Fitting a two-helix binder to an RluA family pseudouridine synthase

A helix that binds across exposed strands has to cover their greasy side chains without stranding the charged ones nearby. This site, on an RluA family pseudouridine synthase from Bacillota, poses that problem by mixing aromatic rings and valines with arginines and acidic residues. The binder is a 63-residue miniprotein with two helices. Every structure and binding outcome here is a computer prediction, not a measurement.

Target sequence: MTYDLHFLIEDEDDVNGIRLDSALHSLWDGASRTQIAKAIAAGCVLLNEKRAKPRTIVYTGDTIRLDPTFFSVPPILPEDIALPVLYEDEEFWIINKPAGLITHPTAGVRTNTVVNALLASGRPYSTLLGEERPGIVHRLDAQTSGTLLLAKTDRAALALHDLFREHAVRKHYLAIVEERWETVGKSVDEPIGRHPVKPQKQAVLPNGREAYSFFVTREACDEASLMDVWITTGRTHQIRVHAAYCKHPVVGDTIYGFRRQRHRFSHHLLHAWKLSFLHPFSHQRISVTASFDDEFQRAFALYGFAEPSQDEIETEDTK

Starting binder: SKKEDRLLLAWEEFLDAKEAIIRAVKKLPISPEDKKEILEESIKDLIDHFLEEVEKIYKKAKR

Modelled complex:
């Protein structure tokens, strides 16, 4: 047995004082709770270098190691899924991620991800940041569309990861949110963390992680508002949580949105519209804009909003 | 330098957001005086955030 997976329990993991099987399930999504309990019983999991029982209580500072060969998960296979390309060079590429495509696989989702499409693309990819997330340096929510970077080389994976960590990537989203947002510009500087009751949700919490979103109401009608959104941080579900916190949840959001929604959309109307940064090696400016999908086009028509243009200077030309 | 590059990007984001605010306020069916007030308040909020980002770039090296 080789105990190749290693976890150090930290305060941020929120598992202090709970059972080993539950803690490991929270820290690692490679298996079900039942499979984890079986692995612990089989001696495939070490707590502080010793065998333990599934019900053994863990604490901050404990180490968990496990033998991943006990767990049989389906392989991640190439799939011929279109990834519209916005930019490409020898180090990385940028796609317009379709809504509904998960960024990388989990134990329970092994198909229909960006990774499956990337494996079929014929492009090189870095596995430095994870064997099961080749090329991935950041993520979008499954139902969020738009700009996504994919690293071809290890040095690009590290450099791009550092750019995101240091807030050196400009991220400009468009969202359609519920109801008329009366404020023109609104900063939301509210920390985000795991919801205290519903662990699959995020929430604004005083002890959460720093999060900042800036909203500008581009257009509004009584039913909805079209928002420009800039973010400096990229917390899980950040824009969706902040929009809901302002009482204007993203239209089509099934987690944070209104329980009953007047119109049906196949995904939430949040789009990573523009991405800009300095190329980590050439220092040239990279700027990309992702076109809107059919659901966004339908929403623009339904609410009477003008489709935002890539270059609004041209719309001011009277000739 | 890397810090100057990050400052430039933060400044450009500020300018883009400011232009978005200006365009949005121009469309409002309200008096020029009210437009000025809304514009000044929204841009002030944006300036405060930009200054916080500058502080993080140059002072929060302890992270």
């Amino acid at each position: 047995m080789t105990y190749d997976l290693h976890f150090l329990i930290e305060d941020e993991d929120d598992v202090n004082g709970i059972r080993l099987d539950s803690a490991l399930h929270s820290l690692w999504d490679g298996a079900s709770r039942t499979q984890i309990a079986k692995a612990i019983a089989a001696g495939c999991v070490l707590l502080n270098e010793k065998r333990a029982k599934p019900r053994t209580i863990v604490y901050t500072g404990d180490t968990i190691r496990l033998d991943p060969t006990f767990f049989s998960v389906p392989p991640i296979l190439p799939e011929d899924i279109a990834l519209p390309v916005l930019y490409e060079d020898e180090e990385f590429w940028i796609i317009n991620k379709p809504a509904g495509l998960i960024t990388h696989p989990t134990a329970g989702v092994r198909t229909n991800t960006v990774v499956n499409a990337l494996l079929a693309s014929g492009r090189p990819y870095s596995t430095l940041l994870g064997e099961e997330r080749p090329g991935i340096v950041h993520r979008l929510d499954a139902q969020t569309s738009g700009t996504l970077l994919l690293a071809k080389t290890d040095r690009a994976a590290l450099a791009l990861h550092d750019l995101f960590r240091e807030h050196a990537v400009r991220k400009h989203y468009l969202a359609i949110v519920e109801e008329r947002w009366e404020t023109v510009g609104k900063s939301v500087d509210e920390p985000i963390g795991r919801h205290p009751v519903k662990p699959q949700k995020q929430a604004v919490l005083p002890n959460g992680r720093e999060a900042y979103s800036f909203f500008v109401t581009r257009e509004a009608c009584d039913e909805a508002s079209l928002m420009d959104v800039w973010i400096t941080t990229g917390r899980t579900h950040q824009i969706r949580v902040h929009a809901a916190y302002c009482k204007h949840p993203v239209v089509g959001d099934t987690i944070y949105g209104f329980r009953r929604q007047r119109h049906r959309f196949s995904h939430h109307l949040l789009h990573a519209w523009k991405l800009s940064f300095l190329h980590p090696f050439s220092h040239q400016r990279i700027s990309v804009t992702a076109s809107f999908d059919d659901e966004f086009q339908r929403a623009f028509a339904l609410y009477g909003f003008a489709e935002p243009s890539q270059d609004e200077i041209e719309t001011e030309d009277t000739k | 330098s890397k810090k100057e590059d990050r400052l430039l990007l933060a400044w450009e984001e500020f300018l883009d957001a400011k232009e978005a605010i200006i365009r949005a306020v121009k469309k409002l069916p309200i008096s020029p005086e009210d437009k000025k007030e809304i514009l000044e308040e929204s841009i002030k909020d944006l300036i405060d955030h930009f200054l916080e980002e500058v502080e993080k770039i140059y002072k929060k090296a302890k992270r």

At the start, the binder's helix 1 runs past target Arg170, Trp230 and Phe214, while helix 2 touches target Val184, Phe214 and Tyr212. Each variant edits the baseline, meaning the best design so far, and is compared with it.

The E12M/K27I/L46Y variant is predicted to lose much of its affinity for the target. In the baseline, binder Glu12 forms salt bridges with target Arg170 and Arg285, Lys27 grazes target Arg218, and Leu46 rests on target Phe214. The variant has no reliable pose. Lost charge pairing or a crowded tyrosine could be responsible, but the edits cannot be separated.

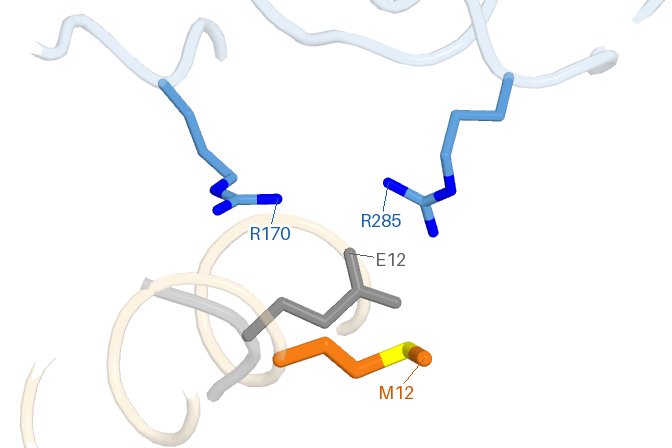
E12M laid onto the baseline pose near target Arg170 and Arg285, with the old side chain gray, the new one orange and target residues blue. Dashes in these pictures mark polar contacts in a single prediction; a bond that most other predictions lack is treated as absent in the text.

Bearing L9I/E13T/E53H, the binder is predicted to bind more strongly. In helix 1, Ile9 keeps target Ala168 and Arg170 but leaves Phe277, and Thr13 keeps target Trp230 but leaves Arg170. In helix 2, His53 settles against target Thr232, which the glutamate only brushed. Binder Asp16 also gains Trp230, and Lys27 hydrogen-bonds to the target's Arg218 backbone. Shedding two carboxylates may let the helices seat more closely. All three edits enter the baseline.

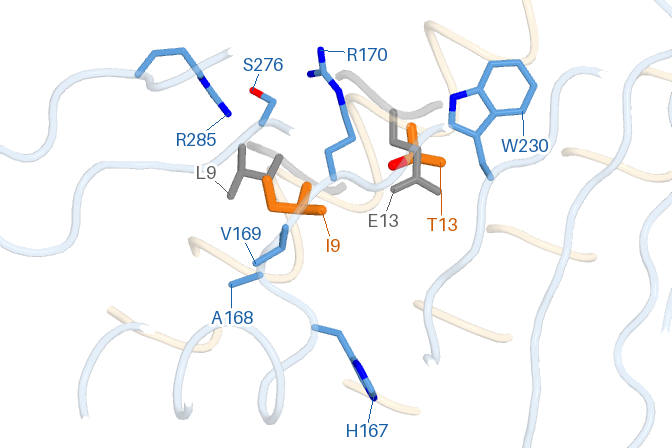
L9I and E13T near target Ala168, Arg170 and Trp230.

Against the target, the R6T/L8I/I22V form is predicted to perform far worse than the baseline. No convincing pose emerges. Of these helix 1 residues, Arg6 lay against target Glu166 and His167, whereas Leu8 hardly reached the target and Ile22 had no lasting contact. Threonine may be too short to replace the arginine, and β-branched residues also tend to favor helices less.

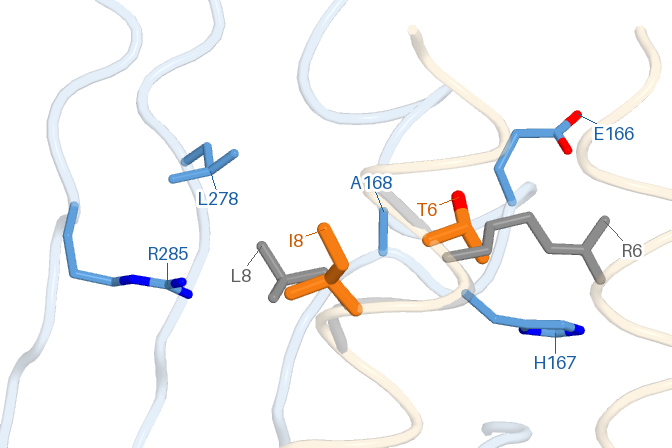
R6T and L8I laid onto the baseline pose near target Glu166, His167 and Leu278.

The helix 2 edits I38L/L46M/E52D are expected to weaken the complex greatly. Leu38 and Met46 still touch target Val184 and Phe214, respectively, and Asp52 no longer sits near the like charge of target Asp189. Yet the pose shifts: binder Ile21 leaves Phe214, and Lys27 and Ser42 lose their hydrogen bonds to the target backbone. Even conservative swaps can apparently change how the helices sit.

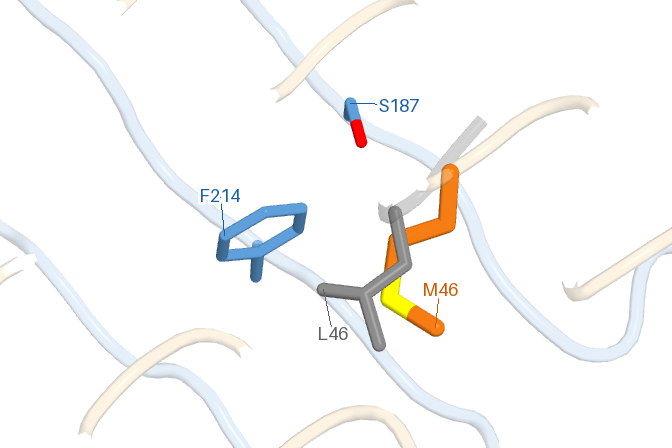
L46M near target Ser187 and Phe214.

The A17I/D45S/K56Q variant is predicted to suffer a large loss of affinity. Binder Ala17 lay against target Phe214 and Trp230, Asp45 hydrogen-bonded to target Ser187, and Lys56 paired with target Glu210. With all three changed, the binder finds no dependable placement. Serine may fall short of the bonds aspartate made, though that is only one candidate.

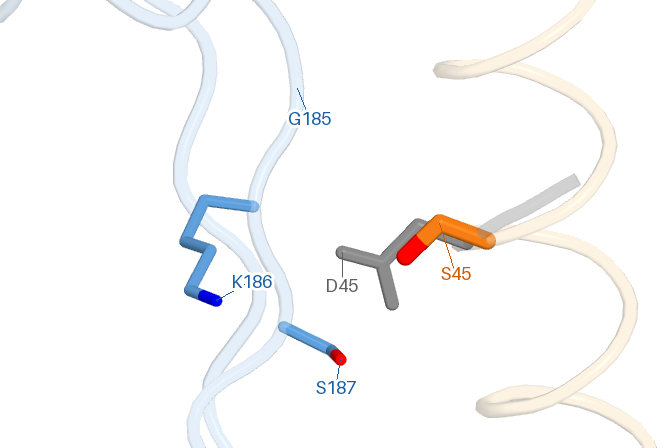
D45S laid onto the baseline pose near target Gly185, Lys186 and Ser187.

With A20G alone, the binder is predicted to bind far less strongly. The alanine methyl in helix 1 sits against target Val216 and Trp230, which glycine scarcely reaches. The backbone hydrogen bonds made by binder Lys27 and Ser42 disappear too. The likely costs are an unfilled hydrophobic space and a floppier helix.

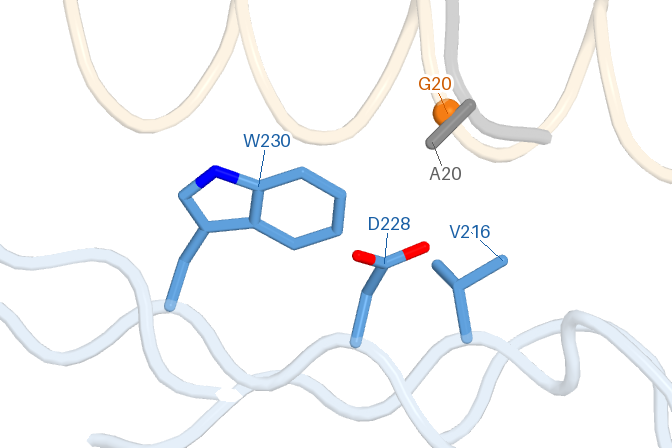
A20G near target Val216, Asp228 and Trp230.

The E12A/I22M/K26I form is predicted to perform worse than the baseline. Ala12 still touches target Arg170 and picks up Thr315 and Asp317, but it cannot form the salt bridges to Arg170 and Arg285. Binder positions 22 and 26 make no sustained target contact before or after, so the missing carboxylate is the most plausible cause.

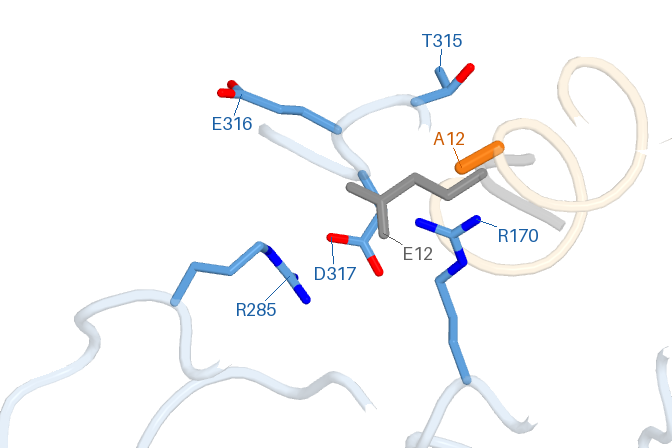
E12A near target Arg170, Arg285, Thr315 and Asp317.

A20L/I21M/A24Q is expected to weaken the complex sharply. All three edits lie in helix 1. Leu20 trades target Trp230 for Asp228, Met21 trades target Gly185 for Val184, and Gln24 reaches target Arg218. Meanwhile, binder Glu12 loses its bridge to Arg170 and Lys27 its bond to Arg218. The longer side chains may prop the helix away from the strands.

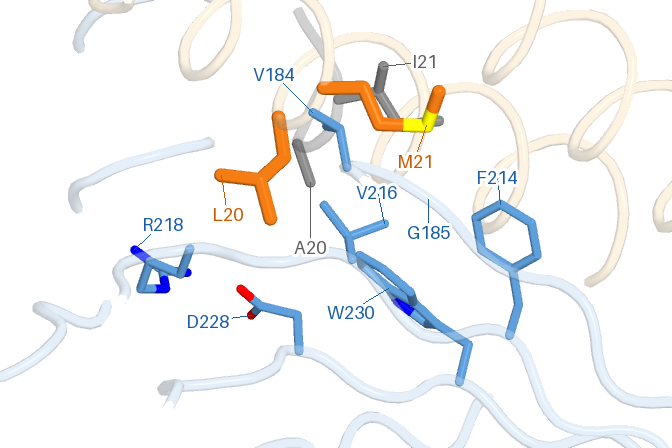
A20L and I21M near target Val184, Phe214, Val216, Asp228 and Trp230.

The L46P variant is predicted to lose a great deal of affinity. Proline still touches target Phe214, but binder Ile21 loses target Gly185 and Val216, and Ser42 loses its bond to Gly185. Proline has no amide hydrogen to donate within a helix, so it probably distorts helix 2.

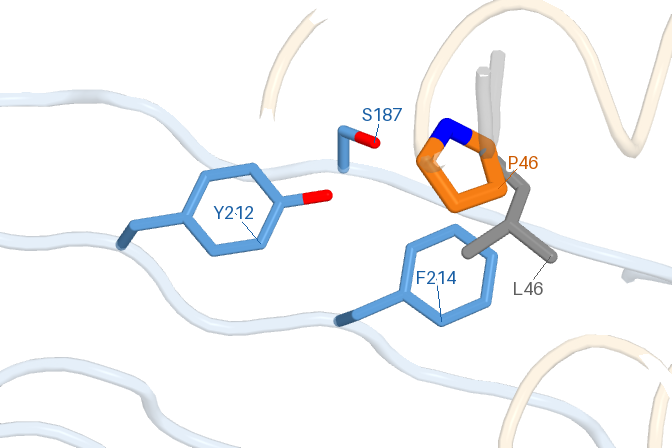
L46P near target Ser187, Tyr212 and Phe214.

Carrying R6K/E12Q/E52D, the binder is predicted to bind much less strongly. Lys6 pairs with target Glu166 but leaves His167, and Asp52 remains near the like charge of target Asp189. Gln12 offers target Arg285 a hydrogen bond in place of two salt bridges. This again suggests that the arginines need an acidic partner, although E52D has also appeared in an earlier heavy loss.

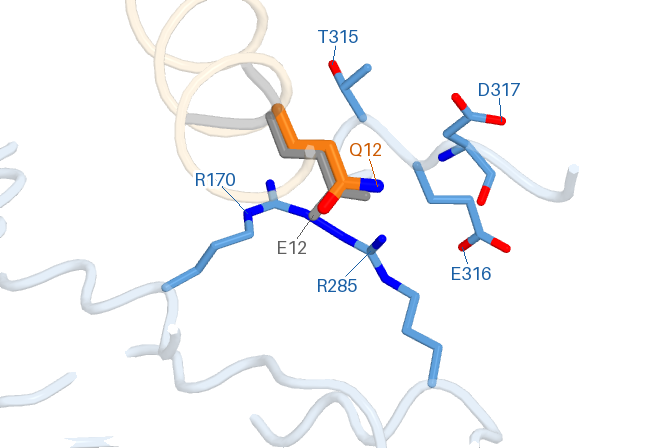
E12Q near target Arg170, Arg285 and Glu316.

The K56L form is predicted to outperform the baseline. Near the end of helix 2, lysine paired with target Glu210 and leaned on Tyr212. Leucine gives up the salt bridge, keeps Tyr212 and adds target His167 and Thr232. An exposed ion pair competes with water, so covering this patch with a nonpolar side chain is plausibly worth more. K56L joins the baseline.

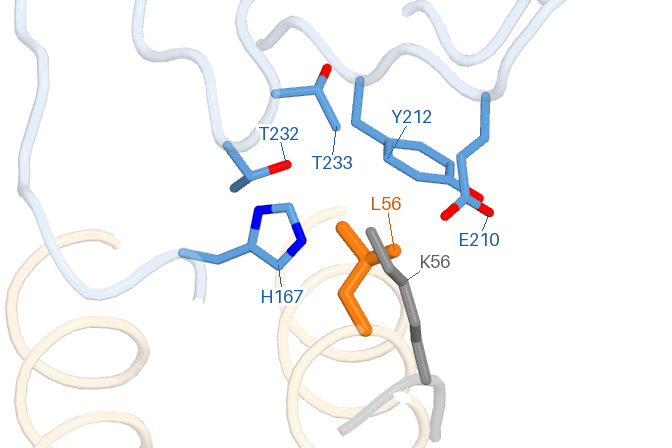
K56L near target His167, Glu210, Tyr212 and Thr232.

I9M/A20V/E41I is expected to leave the strength of the complex about unchanged. Met9 keeps target Arg170 and exchanges Ala168 and Val169 for Phe277 and Leu278. Val20 retains target Val216 and Trp230, suggesting room for a little more than alanine. Binder residue 41 stays clear of the target in both forms. The baseline stands.

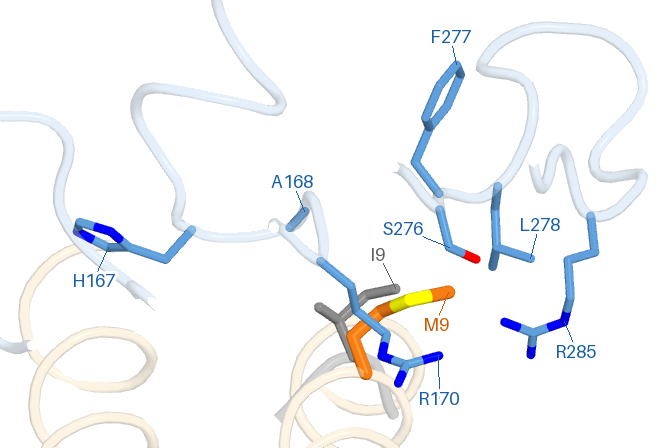
I9M near target Ala168, Arg170, Phe277 and Leu278.

The D16I variant is predicted to keep roughly the baseline's affinity. Binder Asp16 bridges to target Arg170 and touches Trp230, while isoleucine lies against both. Nonpolar contact seems to compensate for the lost ion pair, with binder Glu12 still available to supply charge. The edit is not kept.

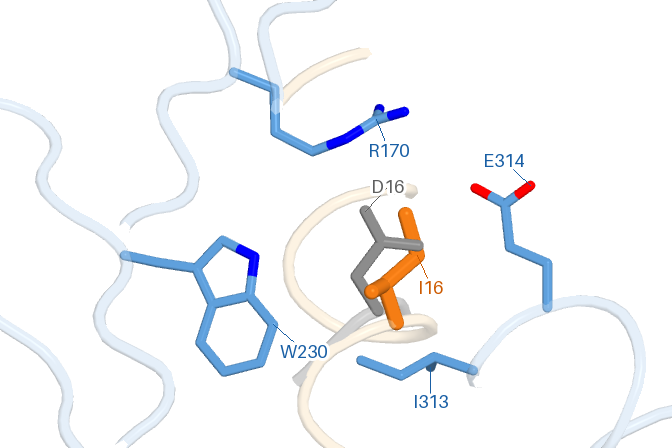
D16I near target Arg170 and Trp230.

Bearing I9E/H49F/E52K, the binder is predicted to bind more tightly. Glu9 forms salt bridges with target Arg170 and Arg285, as binder Glu12 gives up its bridge to Arg285. Phe49 keeps histidine's contacts with target Tyr212, Ser213 and Phe214 and extends to Trp230, Ile231 and Thr232. Lys52 stays on Tyr212 and removes a like charge beside target Asp189. Each change makes chemical sense, but none is tested alone. All three enter the baseline.

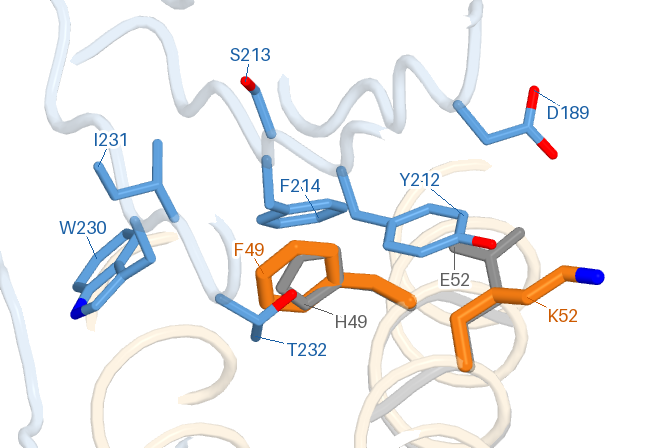
H49F and E52K near target Asp189, Tyr212, Phe214, Trp230 and Thr232.

The D16I/A17I/I57V form is predicted to perform on a par with the baseline. Ile16 swaps a salt bridge for nonpolar contact with target Arg170 and reaches Glu314 and Glu316. Ile17 touches target Phe214 and Trp230 as alanine did, and Val57, like isoleucine, only skims target Glu166. A17I is therefore tolerable here, so it need not have caused the earlier loss with D45S/K56Q. These edits are not kept.

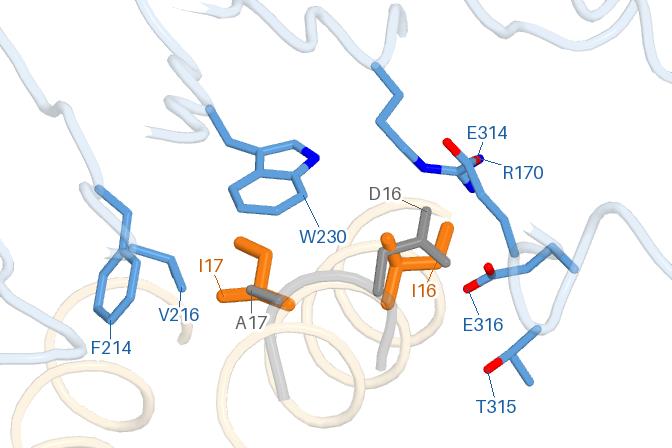
D16I and A17I near target Arg170, Phe214 and Trp230.

The best design overall carries L9E/E13T/H49F/E52K/E53H/K56L relative to the start. It is predicted to bind far better than the starting binder, with a confidently modelled interface.

Final binder: SKKEDRLLEAWETFLDAKEAIIRAVKKLPISPEDKKEILEESIKDLIDFFLKHVELIYKKAKR

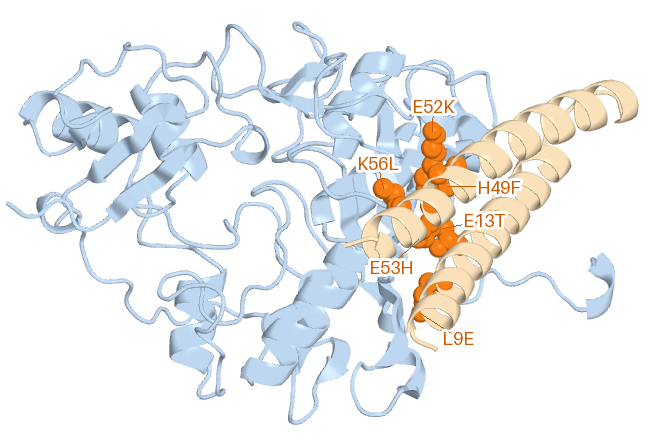
The whole final complex, with the target pale blue, the binder pale orange and side chains that differ from the start as orange spheres.

The predictions favor a nonpolar center over target Phe214, Val216 and Trp230, supplied by binder positions 17, 20, 21, 46 and 49. Position 20 suits alanine or valine, and positions 21 and 46 are best left as isoleucine and leucine. Phenylalanine at 49 and leucine at 56 extend the cover across target Tyr212, with the direct evidence strongest for Leu56.

Around that center, the predictions favor acidic residues at binder positions 9 and 12 for target Arg170 and Arg285, while position 16 accepts aspartate or isoleucine. The best design also keeps Arg6 against target Glu166, places Lys52 on the side of target Asp189, and anchors Lys27, Ser42, Asp45 and His53 through hydrogen bonds to the target backbone. The predictions argue against glycine at 20 and proline at 46. Less certainly, since these came in groups, they also disfavor neutralizing Glu12, aspartate at 52, and lengthening positions 20, 21 and 24 together.